# Fitting a helical minibinder to a tick PIH1 domain

A binder at this site on the PIH1 N-terminal domain-containing protein from Ixodidae faces a mixed chemical problem. Greasy side chains that are best hidden from water lie beside carboxylates that are costly to bury without a partner. Every structure and verdict on binding here is a computed prediction, untested by experiment.

Target sequence: MNRCSFNEKANEEFRSLVQSLSDESKPERKTKSIKPTPGFCVKLRDTSSGAKLFVNVCHTPELPEPRDIDDAELIHILESEDPTSYRVPLSLGLPHDEVDKGGAPCKVYDVIINDAFFRKISANELFKTFLITVALDGIEDKYGANPDRQNYVVLKNRPYMGTMPDHCIQDRKGPLIAELPT

Starting binder: QEEEEEDEELFQLFLRILLRLYSIARKFRKIFRMIRRAIKNGGDPPDFEEIARELKSLIEAFEELIEEIQ

A model of the two together, with the target as the first chain:
């Protein structure tokens, strides 16, 4: 097998991947536009730039609920050999650029979860802290931000920072994970 | 009353450690997926700069965890 043949194999694999993605976007992969409901806003800083970051936790009936577990089971999973096995369906919106009260630029990230799960975390500080951790992990994974996980504040009287854009979610059954293959 | 406050403080520290370990586990999974994807692509080089950035982020996550213990 010569070097030209190796190059052709790599190109063929890329074409096959592109075609597979095209087939995947056919009738079983629909998207729909939603307007989620603002919930609460988390204020923190990016540790690399020092700039303000805002995370808007929003909710919708259009996303599925995670498994219904209690505090003890969540702690047990987090202590286990696979702490990532509890999955929360969520959607990450495109980042939007806003200006804070002092006129400085800041990044804003919308995190969308199920209505019933939002009510659960609003009444449960363990699950709220866990969701915020999951959201920050997802934002870092998808957008490369460096959120300060030690020094964040849930804002008392601001449910949303900025102007809510239109959001699109996949219209399919099953959990949606913030972490997507790149 | 003081014992209840100390127990709550210990639980919050414990929870922070668990959640840091959760986030570290996610970073490991991401790095392993990047390496596995490069192997499957049959000789295409992996994005070593991205892997290096993720490893640096992982080291920083461990350093933050150590600071929380101290």
């Amino acid at each position: 097998m010569n070097r030209c043949s190796f190059n052709e194999k790599a190109n063929e694999e890329f074409r096959s991947l592109v075609q597979s993605l095209s087939d995947e976007s056919k009738p079983e992969r629909k998207t729909k536009s939603i307007k989620p409901t603002p919930g609460f806003c988390v204020k923190l800083r990016d540790t690399s730039s020092g700039a303000k970051l805002f995370v808007n936790v929003c909710h919708t009936p259009e996303l599925p609920e995670p498994r219904d577990i209690d505090d003890a089971e969540l702690i047990h999973i987090l202590e286990s050999e696979d702490p990532t096995s509890y999955r929360v369906p969520l959607s990450l919106g495109l980042p939007h650029d806003e200006v804070d009260k002092g006129g400085a630029p800041c990044k804003v990230y919308d995190v969308i979860i199920n209505d019933a799960f939002f009510r659960k975390i609003s009444a449960n500080e363990l699950f709220k802290t866990f969701l915020i951790t999951v959201a920050l992990d997802g934002i870092e994974d998808k957008y490369g931000a460096n959120p300060d996980r030690q020094n964040y504040v849930v804002l008392k009287n601001r449910p949303y920072m900025g102007t809510m854009p239109d959001h699109c979610i996949q219209d399919r059954k099953g959990p949606l994970i913030a972490e997507l293959p790149t | 009353q003081e014992e209840e406050e100390e127990d709550e403080e210990l639980f919050q520290l414990f929870l922070r450690i668990l959640l840091r370990l959760y986030s570290i586990a996610r970073k490991f999974r991401k790095i392993f997926r990047m390496i596995r994807r490069a192997i499957k692509n049959g000789g295409d080089p992996p994005d070593f700069e991205e892997i290096a950035r993720e490893l640096k982020s992982l080291i920083e996550a461990f350093e933050e965890l150590i600071e929380e213990i101290q």

Residues cited with numbers up to 70 belong to the binder, whose first helix makes most of the contacts, and higher numbers belong to the target. Each variant is built on and compared with the reference, the best design so far.

## R29L + R33K + D44S

Arg29 rests on the target's Thr84, near the like-charged Arg87, while Arg33 and Asp44 make no lasting contact. Predicted binding is unchanged, and the reference stays. The binder shifts, with Leu29 still on Thr84, so relieving the apparent repulsion brings no evident gain.

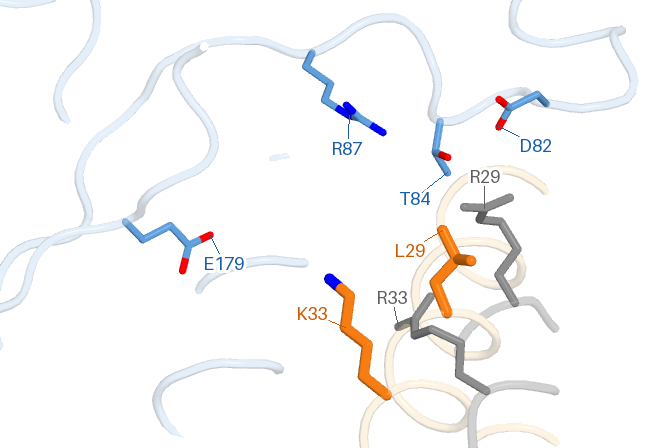
R29L and R33K near the target's Asp82, Thr84 and Arg87, with old side chains gray, new ones orange and target residues blue. These views use one predicted model apiece and draw its polar contacts as dashes; the description keeps to bonds found in a majority of the models.

## Y22M + R37Y + N41R

Tyr22 nestles among Leu78, Pro83, Thr84, Phe130 and Val134, whereas Arg37 and Asn41 lie off the interface. The variant ranks far lower and is dropped. In a shifted pose, Met22 reaches Thr133 but loses Thr84 and Val134. A flexible thioether may fill this pocket less well than a broad ring.

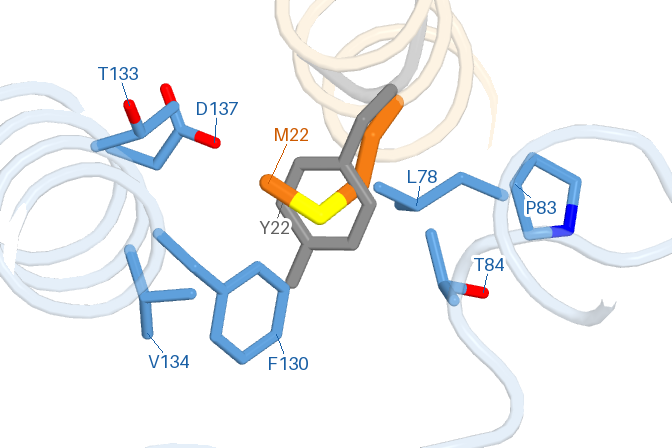
Y22M among the target's Leu78, Pro83, Thr84, Phe130, Thr133 and Val134.

## L18I + K30F

Leu18 lies against Ile75, Leu78 and Glu79, and Lys30 hydrogen-bonds to the backbone of Asp141. The modelled interface deteriorates, leaving the reference in place. The binder moves, Ile18 misses Ile75, and Phe30 finds no partner. Either the altered branching or the lost amine could be responsible.

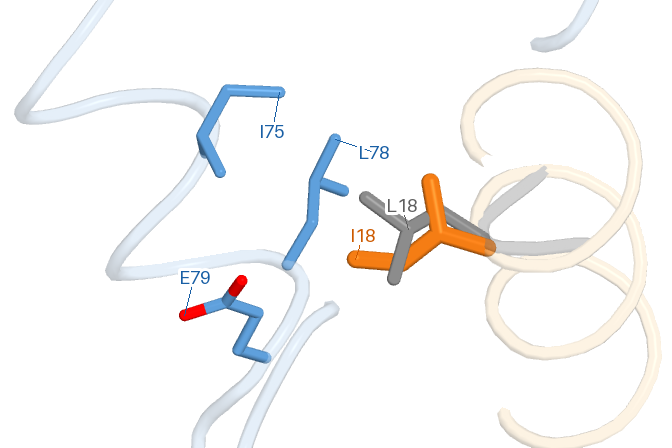
L18I beside the target's Ile75, Leu78 and Glu79, with the old binder laid onto the new pose.

## L18F + L19Q + R26L

Alongside Leu18, Leu19 covers Thr129 and Phe130, while Arg26 touches Asp137 and forms salt bridges with Asp141 and Glu179. Predicted binding is greatly reduced, and the variant is discarded. It has no reliable placement from which to read contacts. Crowding by Phe18 and a polar Gln19 on a greasy surface are plausible causes.

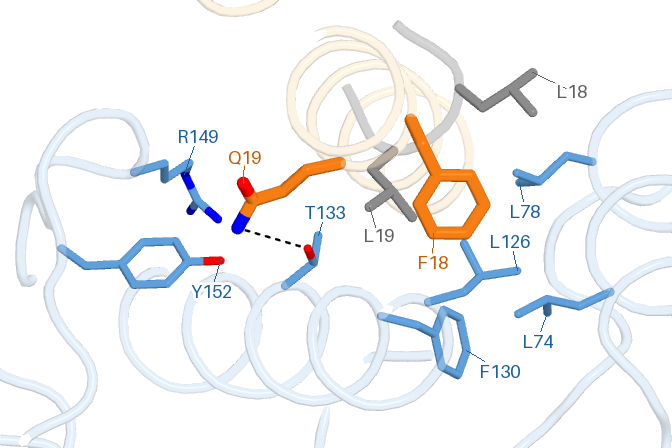
L18F and L19Q with the target's Leu78, Leu126, Phe130 and Thr133.

## S23L + K30L + E68D

Each original residue makes a hydrogen bond: Ser23 to Asp137, Lys30 to Asp141 and Glu68 to Gln150. This variant is predicted to bind much worse and is set aside. Its position on the target is uncertain, but leucines cannot donate those side-chain bonds, and Leu23 may also be too bulky.

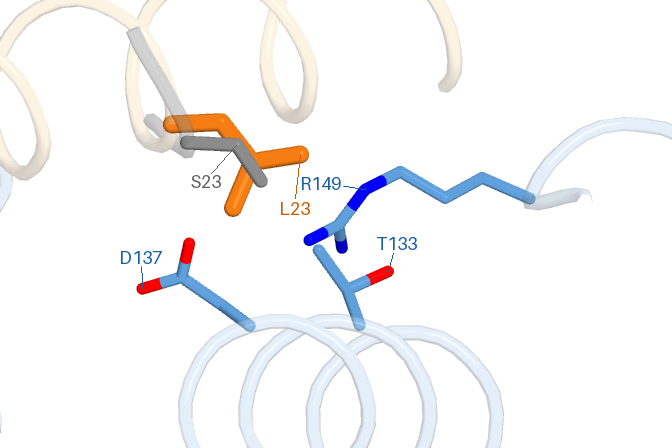
S23L beside the target's Thr133, Asp137 and Arg149.

## F14L + L18S + R26Q

Phe14 joins Leu18 over Ile75 and Glu79, and Arg26 faces the acidic cluster around Asp141. The variant ranks lower, so the reference holds. As the binder shifts, Leu14 and Ser18 lose touch with the target and Gln26 meets only Thr84. Reduced hydrophobic cover and lost charge pairing may both contribute.

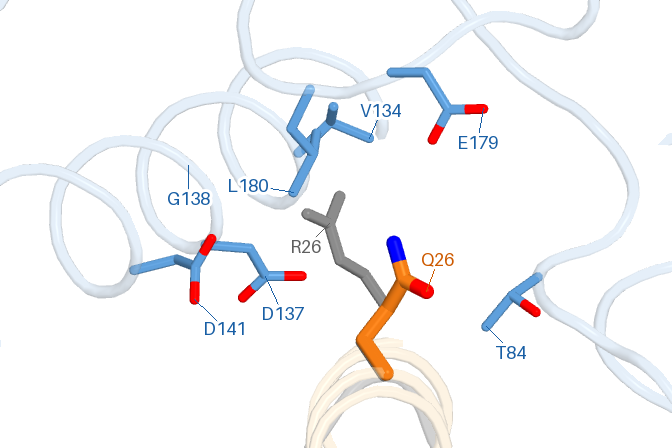
R26Q near the target's Thr84, Asp137, Asp141 and Glu179.

## Y22H + N41H + E64S

Tyr22 fills its pocket, Asn41 has no partner, and Glu64 only grazes Gln150. Predicted binding is reduced, and these mutations are not kept. His22 retains Leu78, Thr84 and Phe130 but misses Pro83 and Val134, suggesting that its ring is too small. The shifted pose also separates Leu18 from Ile75 and breaks Glu68's bond to Gln150.

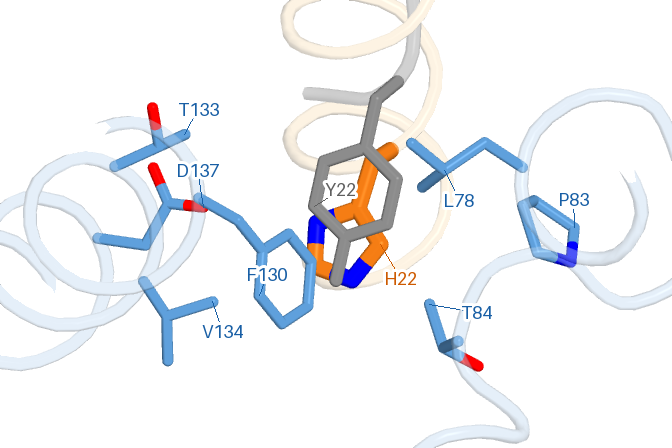
Y22H among the target's Leu78, Pro83, Thr84, Phe130 and Val134.

## F14K + E67K + E68I

Phe14 leans on Ile75 and Glu79, Glu67 is free of the target, and Glu68 bonds to Gln150. The modelled interface improves, and this variant becomes the reference. Lys14 forms a salt bridge with Glu79, Phe11 now covers Ile75, and Arg29 gains a hydrogen bond to Thr84. Ile68 merely brushes Gln150. The added positive charge plausibly suits this acidic site, although no mutation is tested alone.

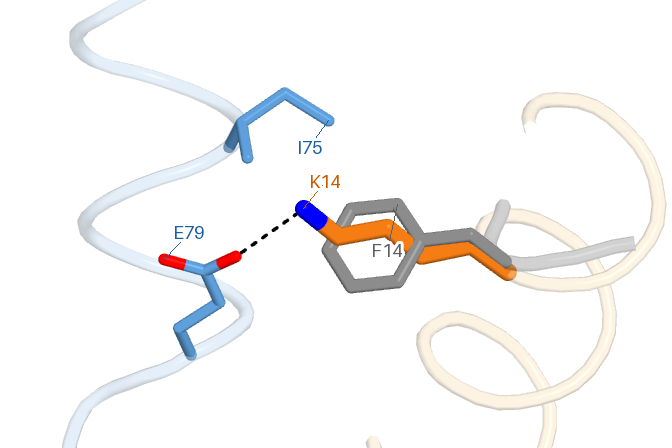
F14K beside the target's Ile75 and Glu79.

## R16L + K27P + R29E

Arg16 skims Gln150 and Lys27 pairs with Glu140. Arg29, though near Arg87, pairs with Asp82 and bonds to Thr84. The variant ranks far lower and is abandoned. Glu29 keeps the hydrogen bond, but both salt bridges vanish, and Leu16 and Pro27 make no stable contact. Proline probably also disturbs the binding helix.

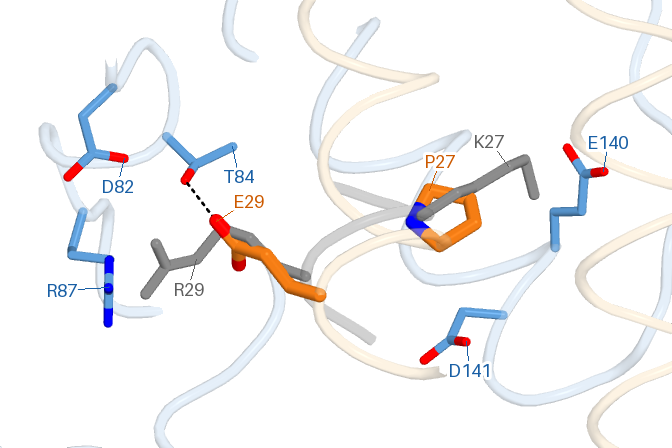
K27P and R29E near the target's Asp82, Thr84, Arg87 and Glu140.

## Y22R + I31V

Tyr22 occupies the pocket by Phe130, while Ile31 is out of contact. Predicted binding is essentially unchanged, so the reference stands. Arg22 preserves the pocket contacts except Val134 and adds a salt bridge to Asp137. Its long chain and charge may compensate for the ring in a way that methionine and histidine do not.

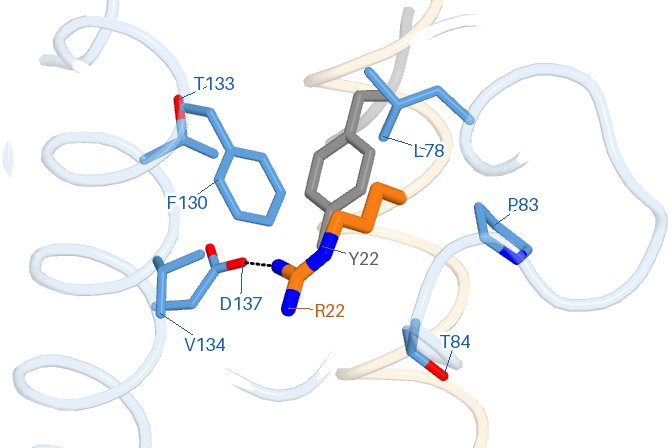
Y22R among the target's Leu78, Pro83, Thr84, Phe130 and Asp137.

## S23T + D47E

Ser23 donates a hydrogen bond to Asp137, and Asp47 lies away from the target on the second helix. The variant is predicted to bind better and replaces the reference. Thr23 keeps the bond and also presses against Asp137, while Arg26 gains a salt bridge to Asp137 and contact with Thr84. Since Glu47 remains off the interface, threonine's extra methyl is the likelier, though unproven, cause.

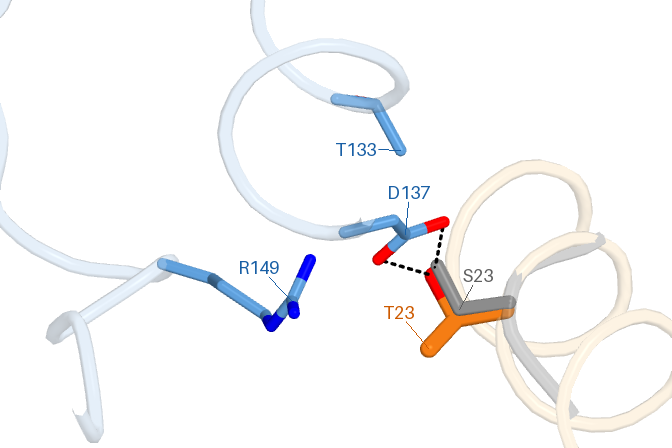
S23T beside the target's Thr133, Asp137 and Arg149.

## Y22R + R26L

Tyr22 sits in its pocket, and Arg26 bridges Asp137 and Asp141 while touching Thr84. The variant ranks about level, and the reference is retained. Leu26 still rests on Thr84 and Asp137, and Arg22 takes over the pairing with Asp137, which may offset the charge removed.

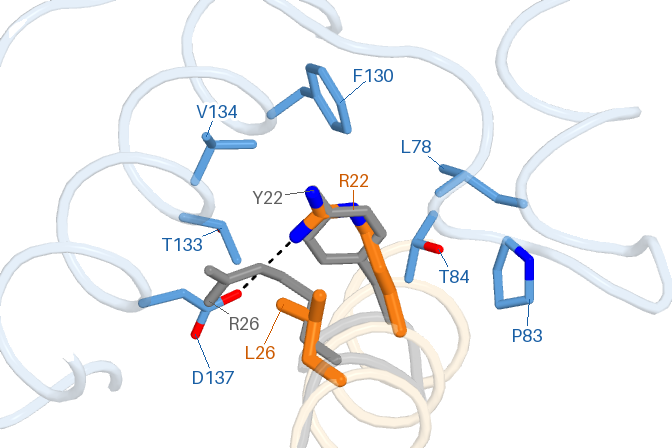
Y22R and R26L near the target's Pro83, Thr84, Phe130 and Asp137.

## Y22R + P45E

The pocket residue Tyr22 is exchanged together with Pro45, which has no target partner. The modelled interface is of similar quality, and neither mutation is carried forward. Arg22 again pairs with Asp137 and gives up Val134, while Leu19 trades Thr129 for Leu78. Arginine thus appears to be a comparable alternative to tyrosine.

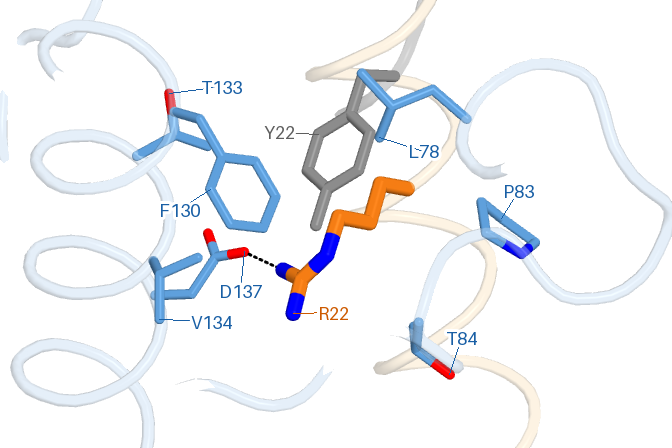
Y22R with the target's Leu78, Phe130, Val134 and Asp137.

## T23V + K27V + R29K

Thr23 bonds to Asp137, Lys27 pairs with Glu140, and Arg29 lies near Arg87. This variant is predicted to bind worse and is not adopted. Val23 keeps threonine's shape but cannot make its hydrogen bond, and Glu140 loses both Lys27 and Ser57 as partners. These losses apparently outweigh Lys29's salt bridge to Asp82 and bond to Thr84.

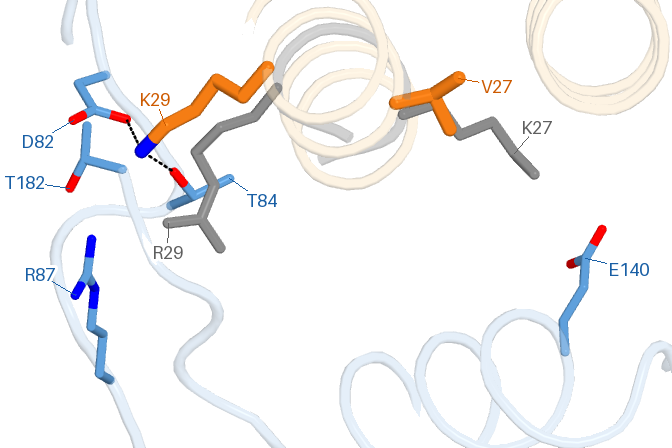
K27V and R29K near the target's Asp82, Thr84, Arg87 and Glu140.

## K14M + R16Q

Lys14 pairs with Glu79, and Arg16 hydrogen-bonds to Gln150. Predicted binding is about the same, leaving the reference as it is. The binder shifts, Met14 scarcely reaches Glu79, and Gln16 detaches. Neither polar contact seems essential, which cautions against crediting the earlier gain to the Lys14 salt bridge alone.

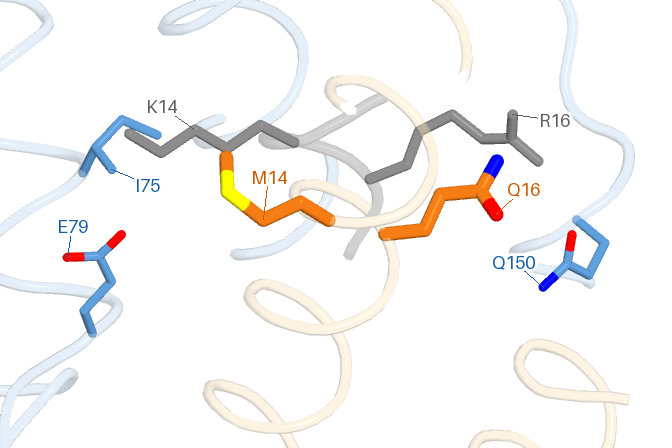
K14M and R16Q with the target's Ile75, Glu79 and Gln150.

## The final design and its site

The best design carries F14K + S23T + D47E + E67K + E68I. It ranks higher than the starting binder, and its interface is predicted with confidence.

Final sequence: QEEEEEDEELFQLKLRILLRLYTIARKFRKIFRMIRRAIKNGGDPPEFEEIARELKSLIEAFEELIKIIQ

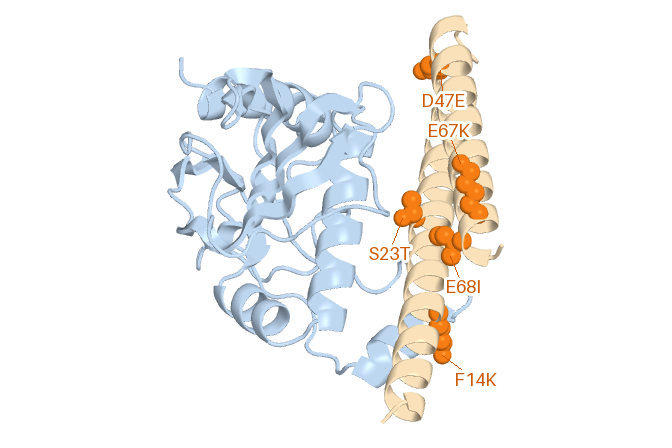
The final complex, with the target pale blue, the binder pale orange and side chains that differ from the start as orange spheres.

The predictions favor a hydrophobic strip on the first helix: Phe11 over Ile75, Leu15 on Leu126, Leu18 against Ile75 and Leu78, and Leu19 over Thr129 and Phe130. Position 22 suits tyrosine, or an arginine that spans the pocket and reaches Asp137.

Along the acidic edge, they favor a small hydroxyl side chain at 23, preferably threonine, and positive charges at 26, 27 and 30 facing Asp137, Glu140 and Asp141. Arg26 appears replaceable when position 22 supplies the charge. Positions 14, 16, 29 and 68 seem more permissive.

With the caveat that mutations are tested in groups, the predictions argue against replacing Leu18, placing methionine or histidine at 22, making 19 polar, putting nonpolar residues at 23, 27 or 30, and introducing proline into the binding helix.